Scientist: What kind of surface does this nanobody cover?

Colleague: A largely hydrophobic patch on a dinitrogenase iron-molybdenum cofactor biosynthesis domain-containing protein from Geobacteraceae. It takes in an exposed strand edge, neighbouring helices and nearby loops. The structures and binding outcomes we discuss are all computed, not measured.

Scientist: The target sequence is: MELRVAVASSDGIVVDQHFGRAERFGIYRFTGGNWQHLEDRFSRPACAGQEHDDGPLERTADLISDCRGVAVSRLGSGAIDLLISRRIFPFVLELPVPEALAVLQNSKLLTRFINQ

The starting nanobody, numbered sequentially along its chain, is: QVQLQESGGGLVQAGDSLRLSCAASGRTYSIGSMGWFRQAPGKEREFVAGILINYGITHYADFVKGRFTISRDNVKNTVYLQMNSLKPEDTAVYYCAALDFVTSRWEPEEIDYWGQGTQVTVSS

The predicted pose of the binder on its target:
Amino acid sequence: MELRVAVASSDGIVVDQHFGRAERFGIYRFTGGNWQHLEDRFSRPACAGQEHDDGPLERTADLISDCRGVAVSRLGSGAIDLLISRRIFPFVLELPVPEALAVLQNSKLLTRFINQ
Amino acid sequence: QVQLQESGGGLVQAGDSLRLSCAASGRTYSIGSMGWFRQAPGKEREFVAGILINYGITHYADFVKGRFTISRDNVKNTVYLQMNSLKPEDTAVYYCAALDFVTSRWEPEEIDYWGQGTQVTVSS
Repeated sequence: MELRVAVASSDGIVVDQHFGRAERFGIYRFTGGNWQHLEDRFSRPACAGQEHDDGPLERTADLISDCRGVAVSRLGSGAIDLLISRRIFPFVLELPVPEALAVLQNSKLLTRFINQ
Repeated sequence: QVQLQESGGGLVQAGDSLRLSCAASGRTYSIGSMGWFRQAPGKEREFVAGILINYGITHYADFVKGRFTISRDNVKNTVYLQMNSLKPEDTAVYYCAALDFVTSRWEPEEIDYWGQGTQVTVSS
């Protein structure tokens, strides 16, 4: 199983998006000691009359459900338990993407997913 | 790199209070969570208390029972463990711990950074 992480970035250069409002996640795979950008994923919340919503947090977590880590610039406290329960571990960082990825690869928890 | 330096350990009598400090240095901007573990002789390292750095949300092991309080000083990159009503069974080496990610669970195998430990001895 490969390690994947998501990075909330409006431009692909800096981690600059709040988890609950992020519209773009860069997906990175860690292999052979390096990060490889795989794709970008976009979140487009439904508009128009919200009678009883599912919450944009759950939709965002679903979008990155194959990732074990997510780097965001901000994270509301209400999302912490959701993400941890989905085994998506949140890193709150406002950094250039390469520096953020360097922090994520240092995580002993995330490294365990590389090894199973 | 992140370095953690504990202080405040010592010998006290049962019923006394003690305050531990842990100062973080290095790349501290990446730290999402900090906390305390302890290890008594012949026992495994166990969770005591943790705090989510930018949220102030705290977690405590059941044995704490309101006797210990974790807090932080963001300006100094320091967390504190106020230990009240100390008992002989609280005797242990206390380790500061830190994680780059924000967590609601505290497992010793998942800790990114450890301090050197500070001895707390509670005599009857």

In the first trial, tell me what Y29E in the binder's CDR1 does to affinity for the target.

Colleague: It lowers predicted affinity sharply. Y29 rests against the target's L95, whereas glutamate finds no lasting contact. A charged side chain is presumably a poor replacement for an aromatic ring beside leucine. The starting design remains the running best.

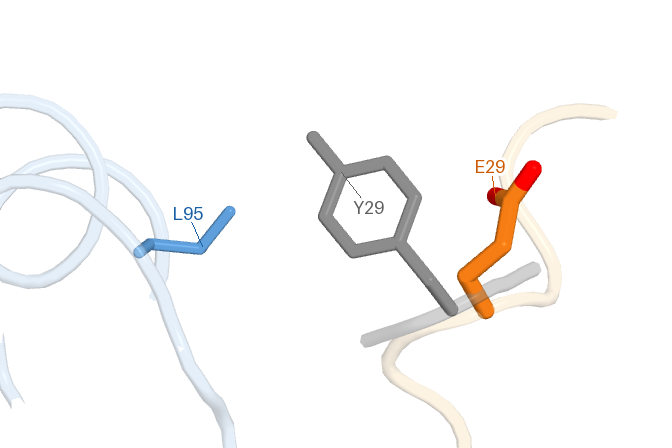
Y29E beside the target's L95, with the old side chain gray, the new one orange and target residues blue. The close-ups each come from a single predicted structure, whose polar contacts are dashed; the text follows the consensus of the predictions, so the two can differ.

Scientist: What would you expect L52Y with Y55F, both in CDR2, to do to binding strength?

Colleague: Probably weaken it greatly. Originally, L52 grazes the target's I80, while Y55 lies against L75, S77 and I80 and hydrogen-bonds to the L75 backbone. The variant has no reliable modelled placement. Extra bulk at 52 or the missing hydroxyl at 55 could be responsible.

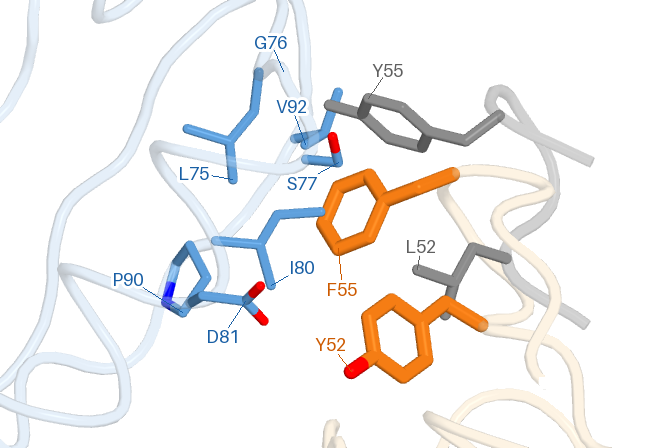
L52Y and Y55F, with target residues including L75, S77 and I80.

Scientist: Rate F101L with D112E, in CDR3, as a modification to binding.

Colleague: Very harmful, most likely. F101 nestles among the target's F89, F91 and L109, and D112 hydrogen-bonds to its K108 backbone. With a smaller hydrophobe and a longer acid, the binder's position becomes uncertain. This trial cannot separate their effects.

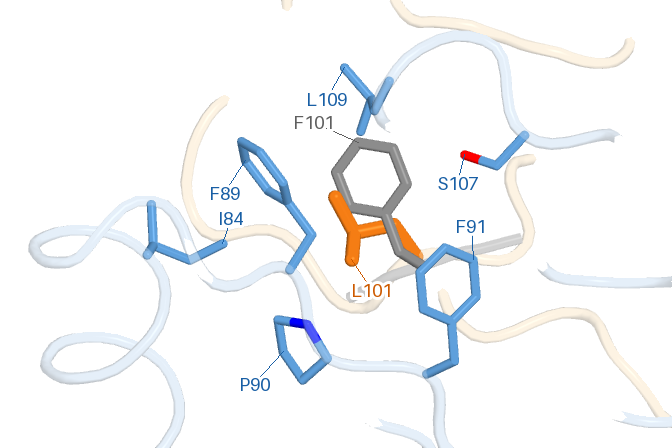
F101L, with target residues including F89, F91 and L109.

Scientist: Predict the consequence of G32N in CDR1 and N54R in CDR2 for target engagement.

Colleague: Probably stronger engagement. Neither original residue holds a steady contact, but N32 and R54 each lie against the target's V92 and hydrogen-bond to its backbone. Satisfying an exposed strand edge plausibly outweighs what goes elsewhere: the binder's S104 loses its bond to D81, and its R105 leaves I84. The pair shares the credit and enters the running best.

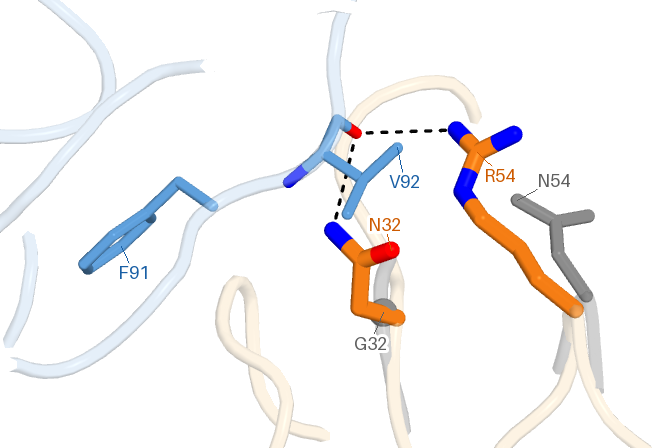
G32N and N54R beside the target's F91 and V92.

Scientist: Tell me what S30M in CDR1 and V102L in CDR3 do to affinity.

Colleague: They lower it steeply in the prediction. S30 touches the target's V103, while V102 sits against I80 and makes a backbone-to-backbone hydrogen bond with P90. The variant yields no dependable arrangement. Both replacements are larger, so crowding at either site is possible.

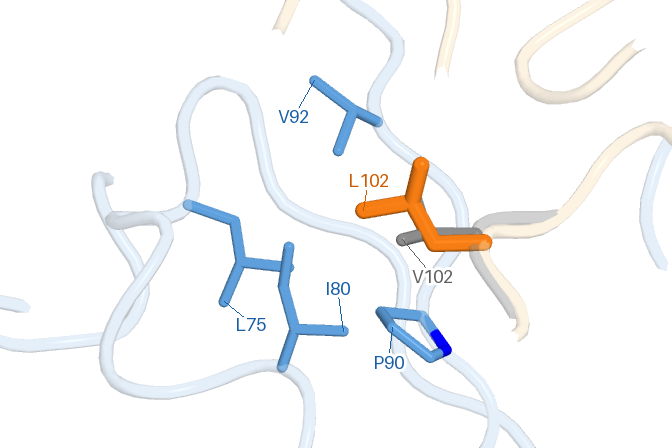
V102L overlaid on the earlier design's pose, with the target's L75, I80, P90 and V92.

Scientist: What would you expect from Y55Q alone?

Colleague: Probably little change in binding. Glutamine keeps the hydrogen bond to the target's L75 backbone and the contact with I80, but gives up tyrosine's packing against L75 and S77. The binder's V102 now reaches L75, while its R54 loses the bond to V92. A ring seems dispensable here when the replacement can still hydrogen-bond. The running best keeps Y55.

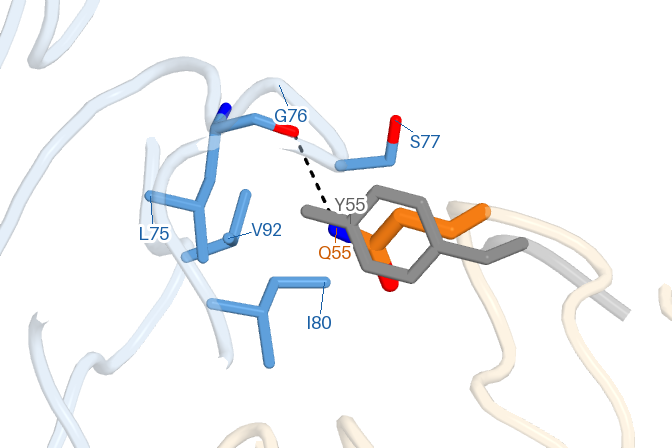
Y55Q, with target residues including L75, S77 and I80.

Scientist: How do you rate R54Y together with F101E?

Colleague: Most likely very harmful to binding. The substitutions replace the arginine bonded to the target's V92 and the ring lodged among F89, F91 and L109, and no trustworthy complex emerges. Putting a charge in that hydrophobic cluster looks costly, though R54Y may contribute too.

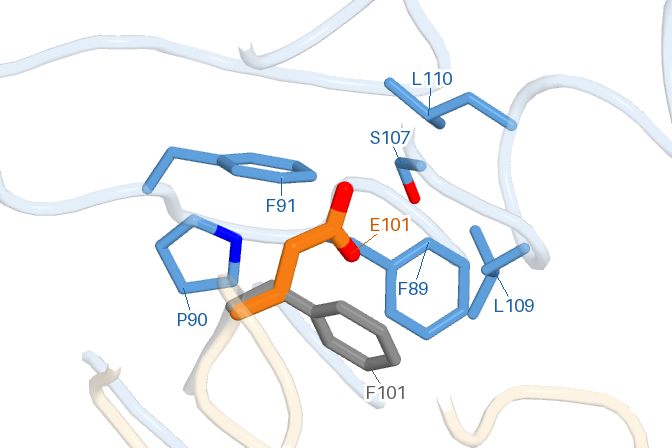
F101E overlaid on the earlier design's pose, with target residues including F89, F91 and L109.

Scientist: Predict the consequence of D112S for engagement.

Colleague: Probably weaker engagement. Aspartate hydrogen-bonds to the target's K108 backbone, but the shorter serine only brushes that residue. The binder's D100 gains a bond and packing with S107, and F101 reaches I84, yet Y29 leaves L95, and both S30 and D100 leave V103. I infer that D112 helps keep the binder seated.

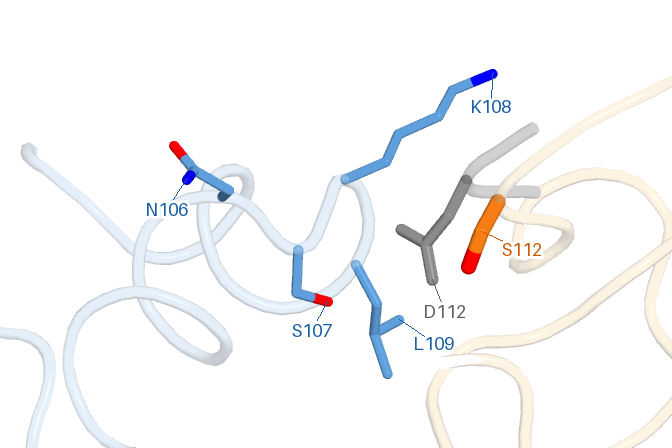
D112S beside the target's N106, S107, K108 and L109.

Scientist: Tell me what L52F does to affinity.

Colleague: It causes a large predicted drop. Phenylalanine presses against the target's I80, which leucine only skims, while the binder's Y55 loses contact with S77. Those changes hardly explain the size of the drop, though the ring may disturb CDR2. Closer contact does not guarantee a better design.

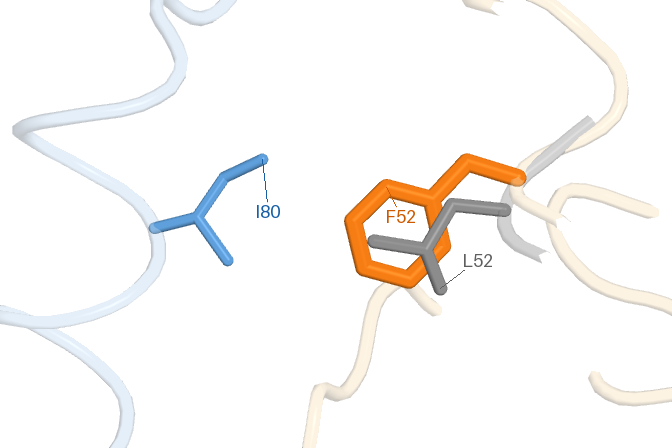
L52F beside the target's I80.

Scientist: What would you expect N32V with F101Y to do to binding?

Colleague: Probably weaken it severely. Valine lacks the amide that suits N32 to bonding with the target's V92 backbone, and tyrosine brings a hydroxyl to the nonpolar site at F89, F91 and L109. Either could hurt, and the placement is too uncertain to describe new contacts.

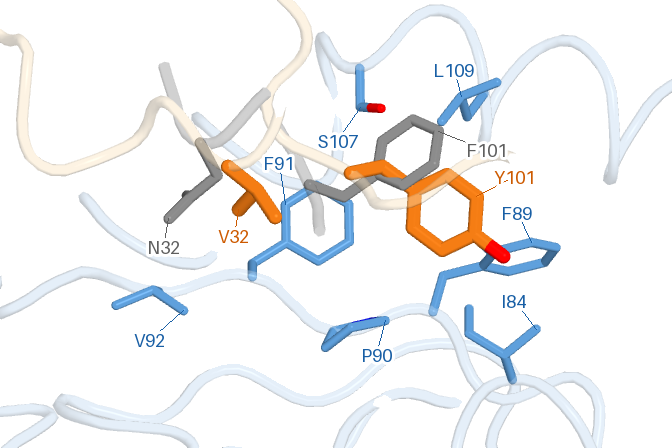
N32V and F101Y, with target residues including F89, F91, V92 and L109.

Scientist: Rate T103V with S104N, in CDR3.

Colleague: Neutral for binding, most likely. Threonine and valine at 103 both merely graze the target's I84. Asparagine at 104 hydrogen-bonds to D81 and leans on I84, where serine has only glancing contacts. An exposed hydrogen bond may gain little over bonding to water. Neither substitution is kept.

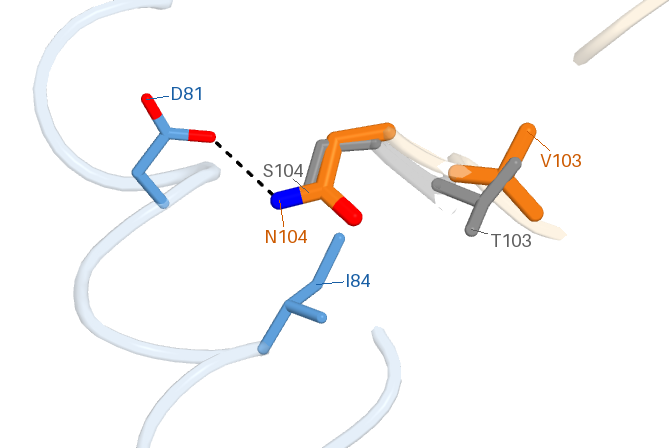
T103V and S104N beside the target's D81 and I84.

Scientist: Predict how D100T with S104T, also in CDR3, affects engagement.

Colleague: Probably stronger engagement. T100 touches the target's F91 and V103 just as aspartate does, but without a charge beside those hydrophobic residues. T104 has a methyl group that serine lacks and settles against I84. Either could supply the gain, and both join the running best.

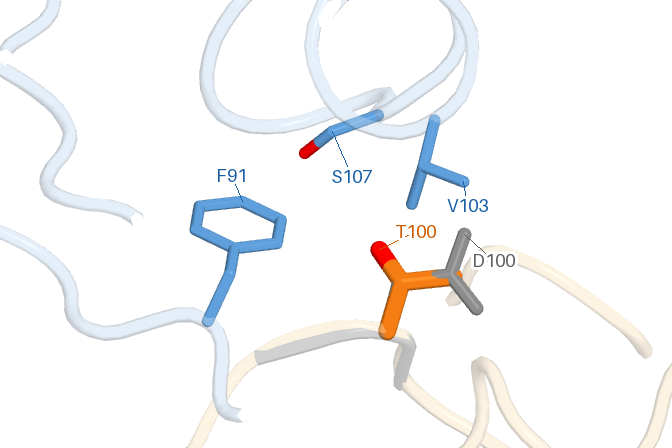
D100T beside the target's F91, V103 and S107.

Scientist: Tell me what E110D with D112S, again in CDR3, does to affinity.

Colleague: It lowers predicted affinity. Like glutamate, D110 lies against the target's L109 and forms a salt bridge with R112. The binder's S112, however, loses the K108 backbone bond and has no stable contact. Since D112S is also unfavorable alone, it is the likelier cause.

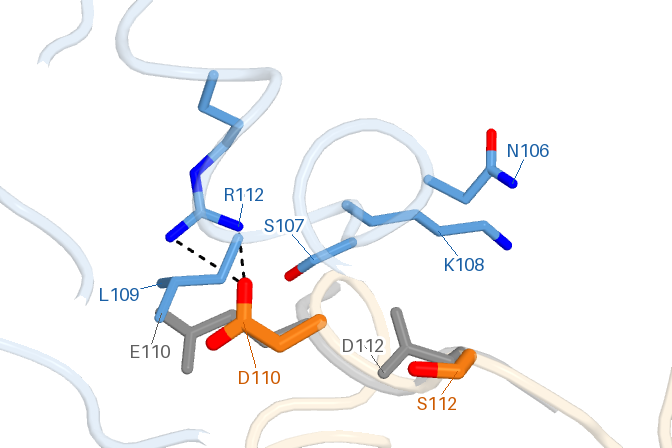
E110D and D112S, with target residues including K108, L109 and R112.

Scientist: What would you expect R54K with F101L to do to binding?

Colleague: Probably next to nothing. Lysine preserves arginine's packing and backbone bond at the target's V92, and leucine preserves the contacts with F89, F91 and L109. So 101 apparently need not be aromatic. That casts suspicion on D112E in the earlier F101L pairing, although the surrounding design differs. The running best is unchanged.

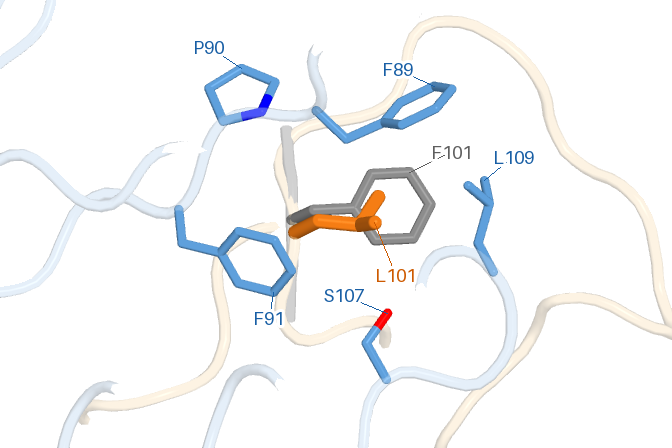
F101L, with target residues including F89, F91 and L109.

Scientist: Rate L52N as a modification.

Colleague: Harmful to binding, most likely. Asparagine loses leucine's light touch on the target's I80, and the binder's Y55 again leaves S77. With both a polar residue and a larger ring faring poorly, leucine's shape may matter for supporting CDR2.

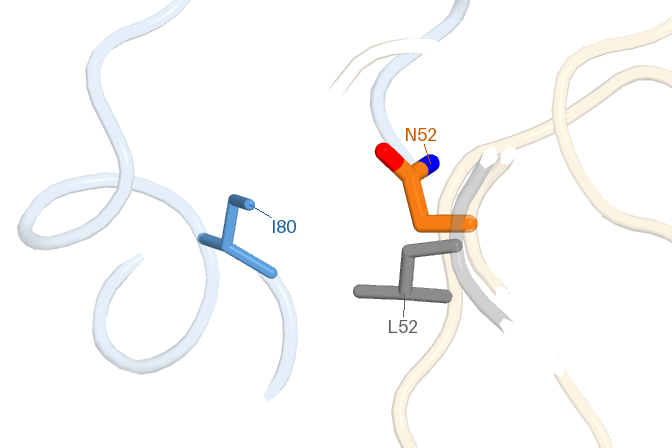
L52N beside the target's I80.

Scientist: Predict the consequence of N32T with L52I.

Colleague: Probably much weaker engagement. Threonine still touches the target's V92 but lacks asparagine's backbone bond, while isoleucine skims I80 as leucine does. The binder's R54 also loses its bond to V92, and Y55 its contact with S77. An unsatisfied strand edge is a plausible cause, but I cannot apportion the loss between the substitutions.

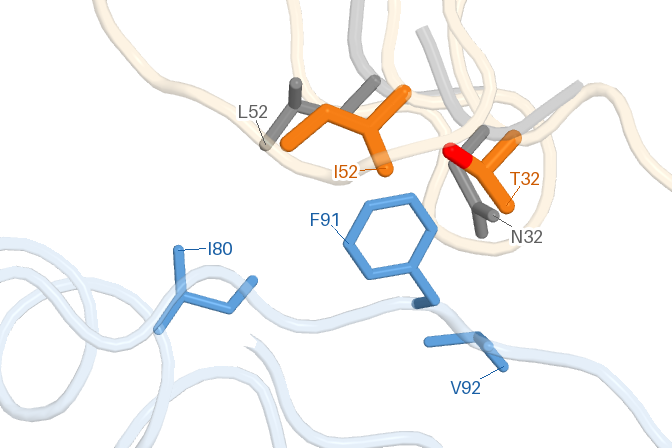
N32T and L52I beside the target's I80, F91 and V92.

Scientist: Tell me what E110D alone does to affinity.

Colleague: It raises predicted affinity. Aspartate retains the contact with the target's L109 and the salt bridge to R112, and the binder's E109 gains a backbone hydrogen bond to R112. The shorter side chain may draw the loop closer. E110D joins the running best, which also points to D112S as the liability when they are paired.

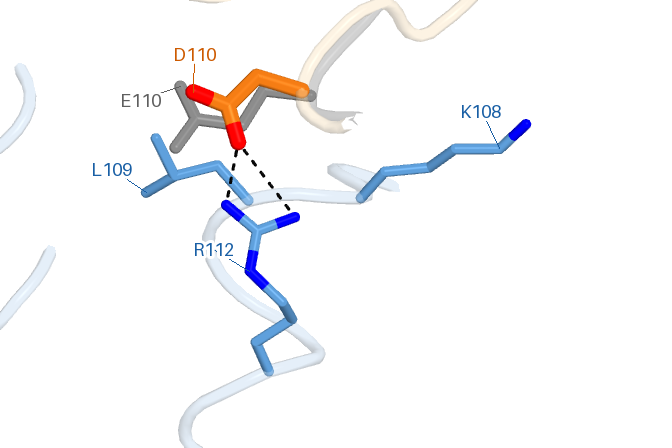
E110D beside the target's K108, L109 and R112.

Scientist: What would you expect N32Y with T100M to do to binding?

Colleague: Probably weaken it a great deal. Y32 keeps the packing and backbone bond at the target's V92, but the binder's R54 loses its hold there. M100 keeps F91 and trades V103 for N106 and S107, while the binder's S30 also leaves V103. The added bulk seems to displace neighbours, though either substitution could be responsible.

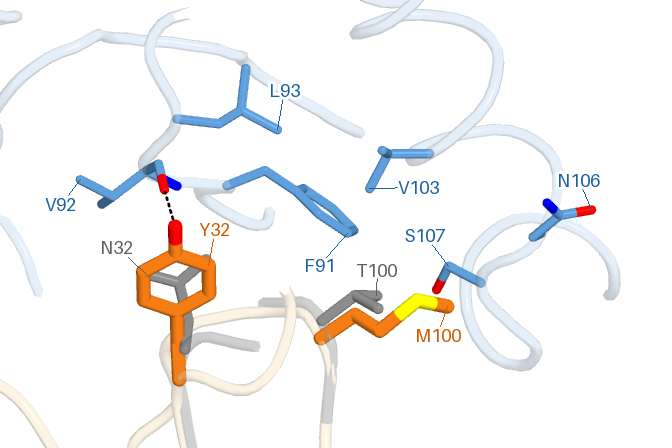
N32Y and T100M, with target residues including F91, V92, V103, N106 and S107.

Scientist: Which design comes out best overall?

Colleague: The one carrying G32N, N54R, D100T, S104T and E110D. It is predicted to bind far better than the start, with a confidently modelled interface. Its sequence is: QVQLQESGGGLVQAGDSLRLSCAASGRTYSINSMGWFRQAPGKEREFVAGILIRYGITHYADFVKGRFTISRDNVKNTVYLQMNSLKPEDTAVYYCAALTFVTTRWEPEDIDYWGQGTQVTVSS

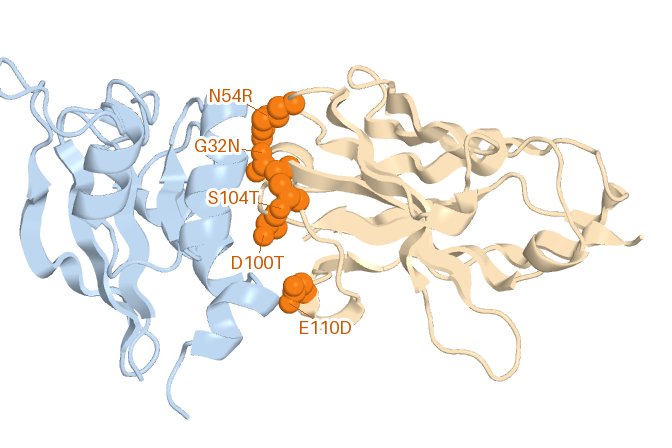
The whole final complex, with the target pale blue, the binder pale orange and side chains that differ from the start as orange spheres.

Scientist: So what does this target want from a binder?

Colleague: The predictions favor hydrogen bonds to its exposed backbone, surrounded by closely fitted hydrophobic contacts. On the binder, that means asparagine at 32 and arginine, or perhaps lysine, at 54 for the target's V92. It also means tyrosine or glutamine at 55 for L75, V102 for P90 and I80, and aspartate at 112 for K108.

For packing, they favor the binder's Y29 against L95, a small residue at 30 against V103, and phenylalanine, or perhaps leucine, at 101 among F89, F91 and L109. Threonines at 100 and 104, tested as a pair, suit the target's F91, V103 and I84. A short acid at 110 suits its R112, and leucine is preferred at binder position 52 despite making little contact.

They argue against glutamate at 29, serine at 112, and phenylalanine or asparagine at 52. With less certainty, because the evidence comes from paired substitutions, avoid charge or a hydroxyl at 101, replacing the asparagine at 32, and extra bulk at 30, 100 or 102.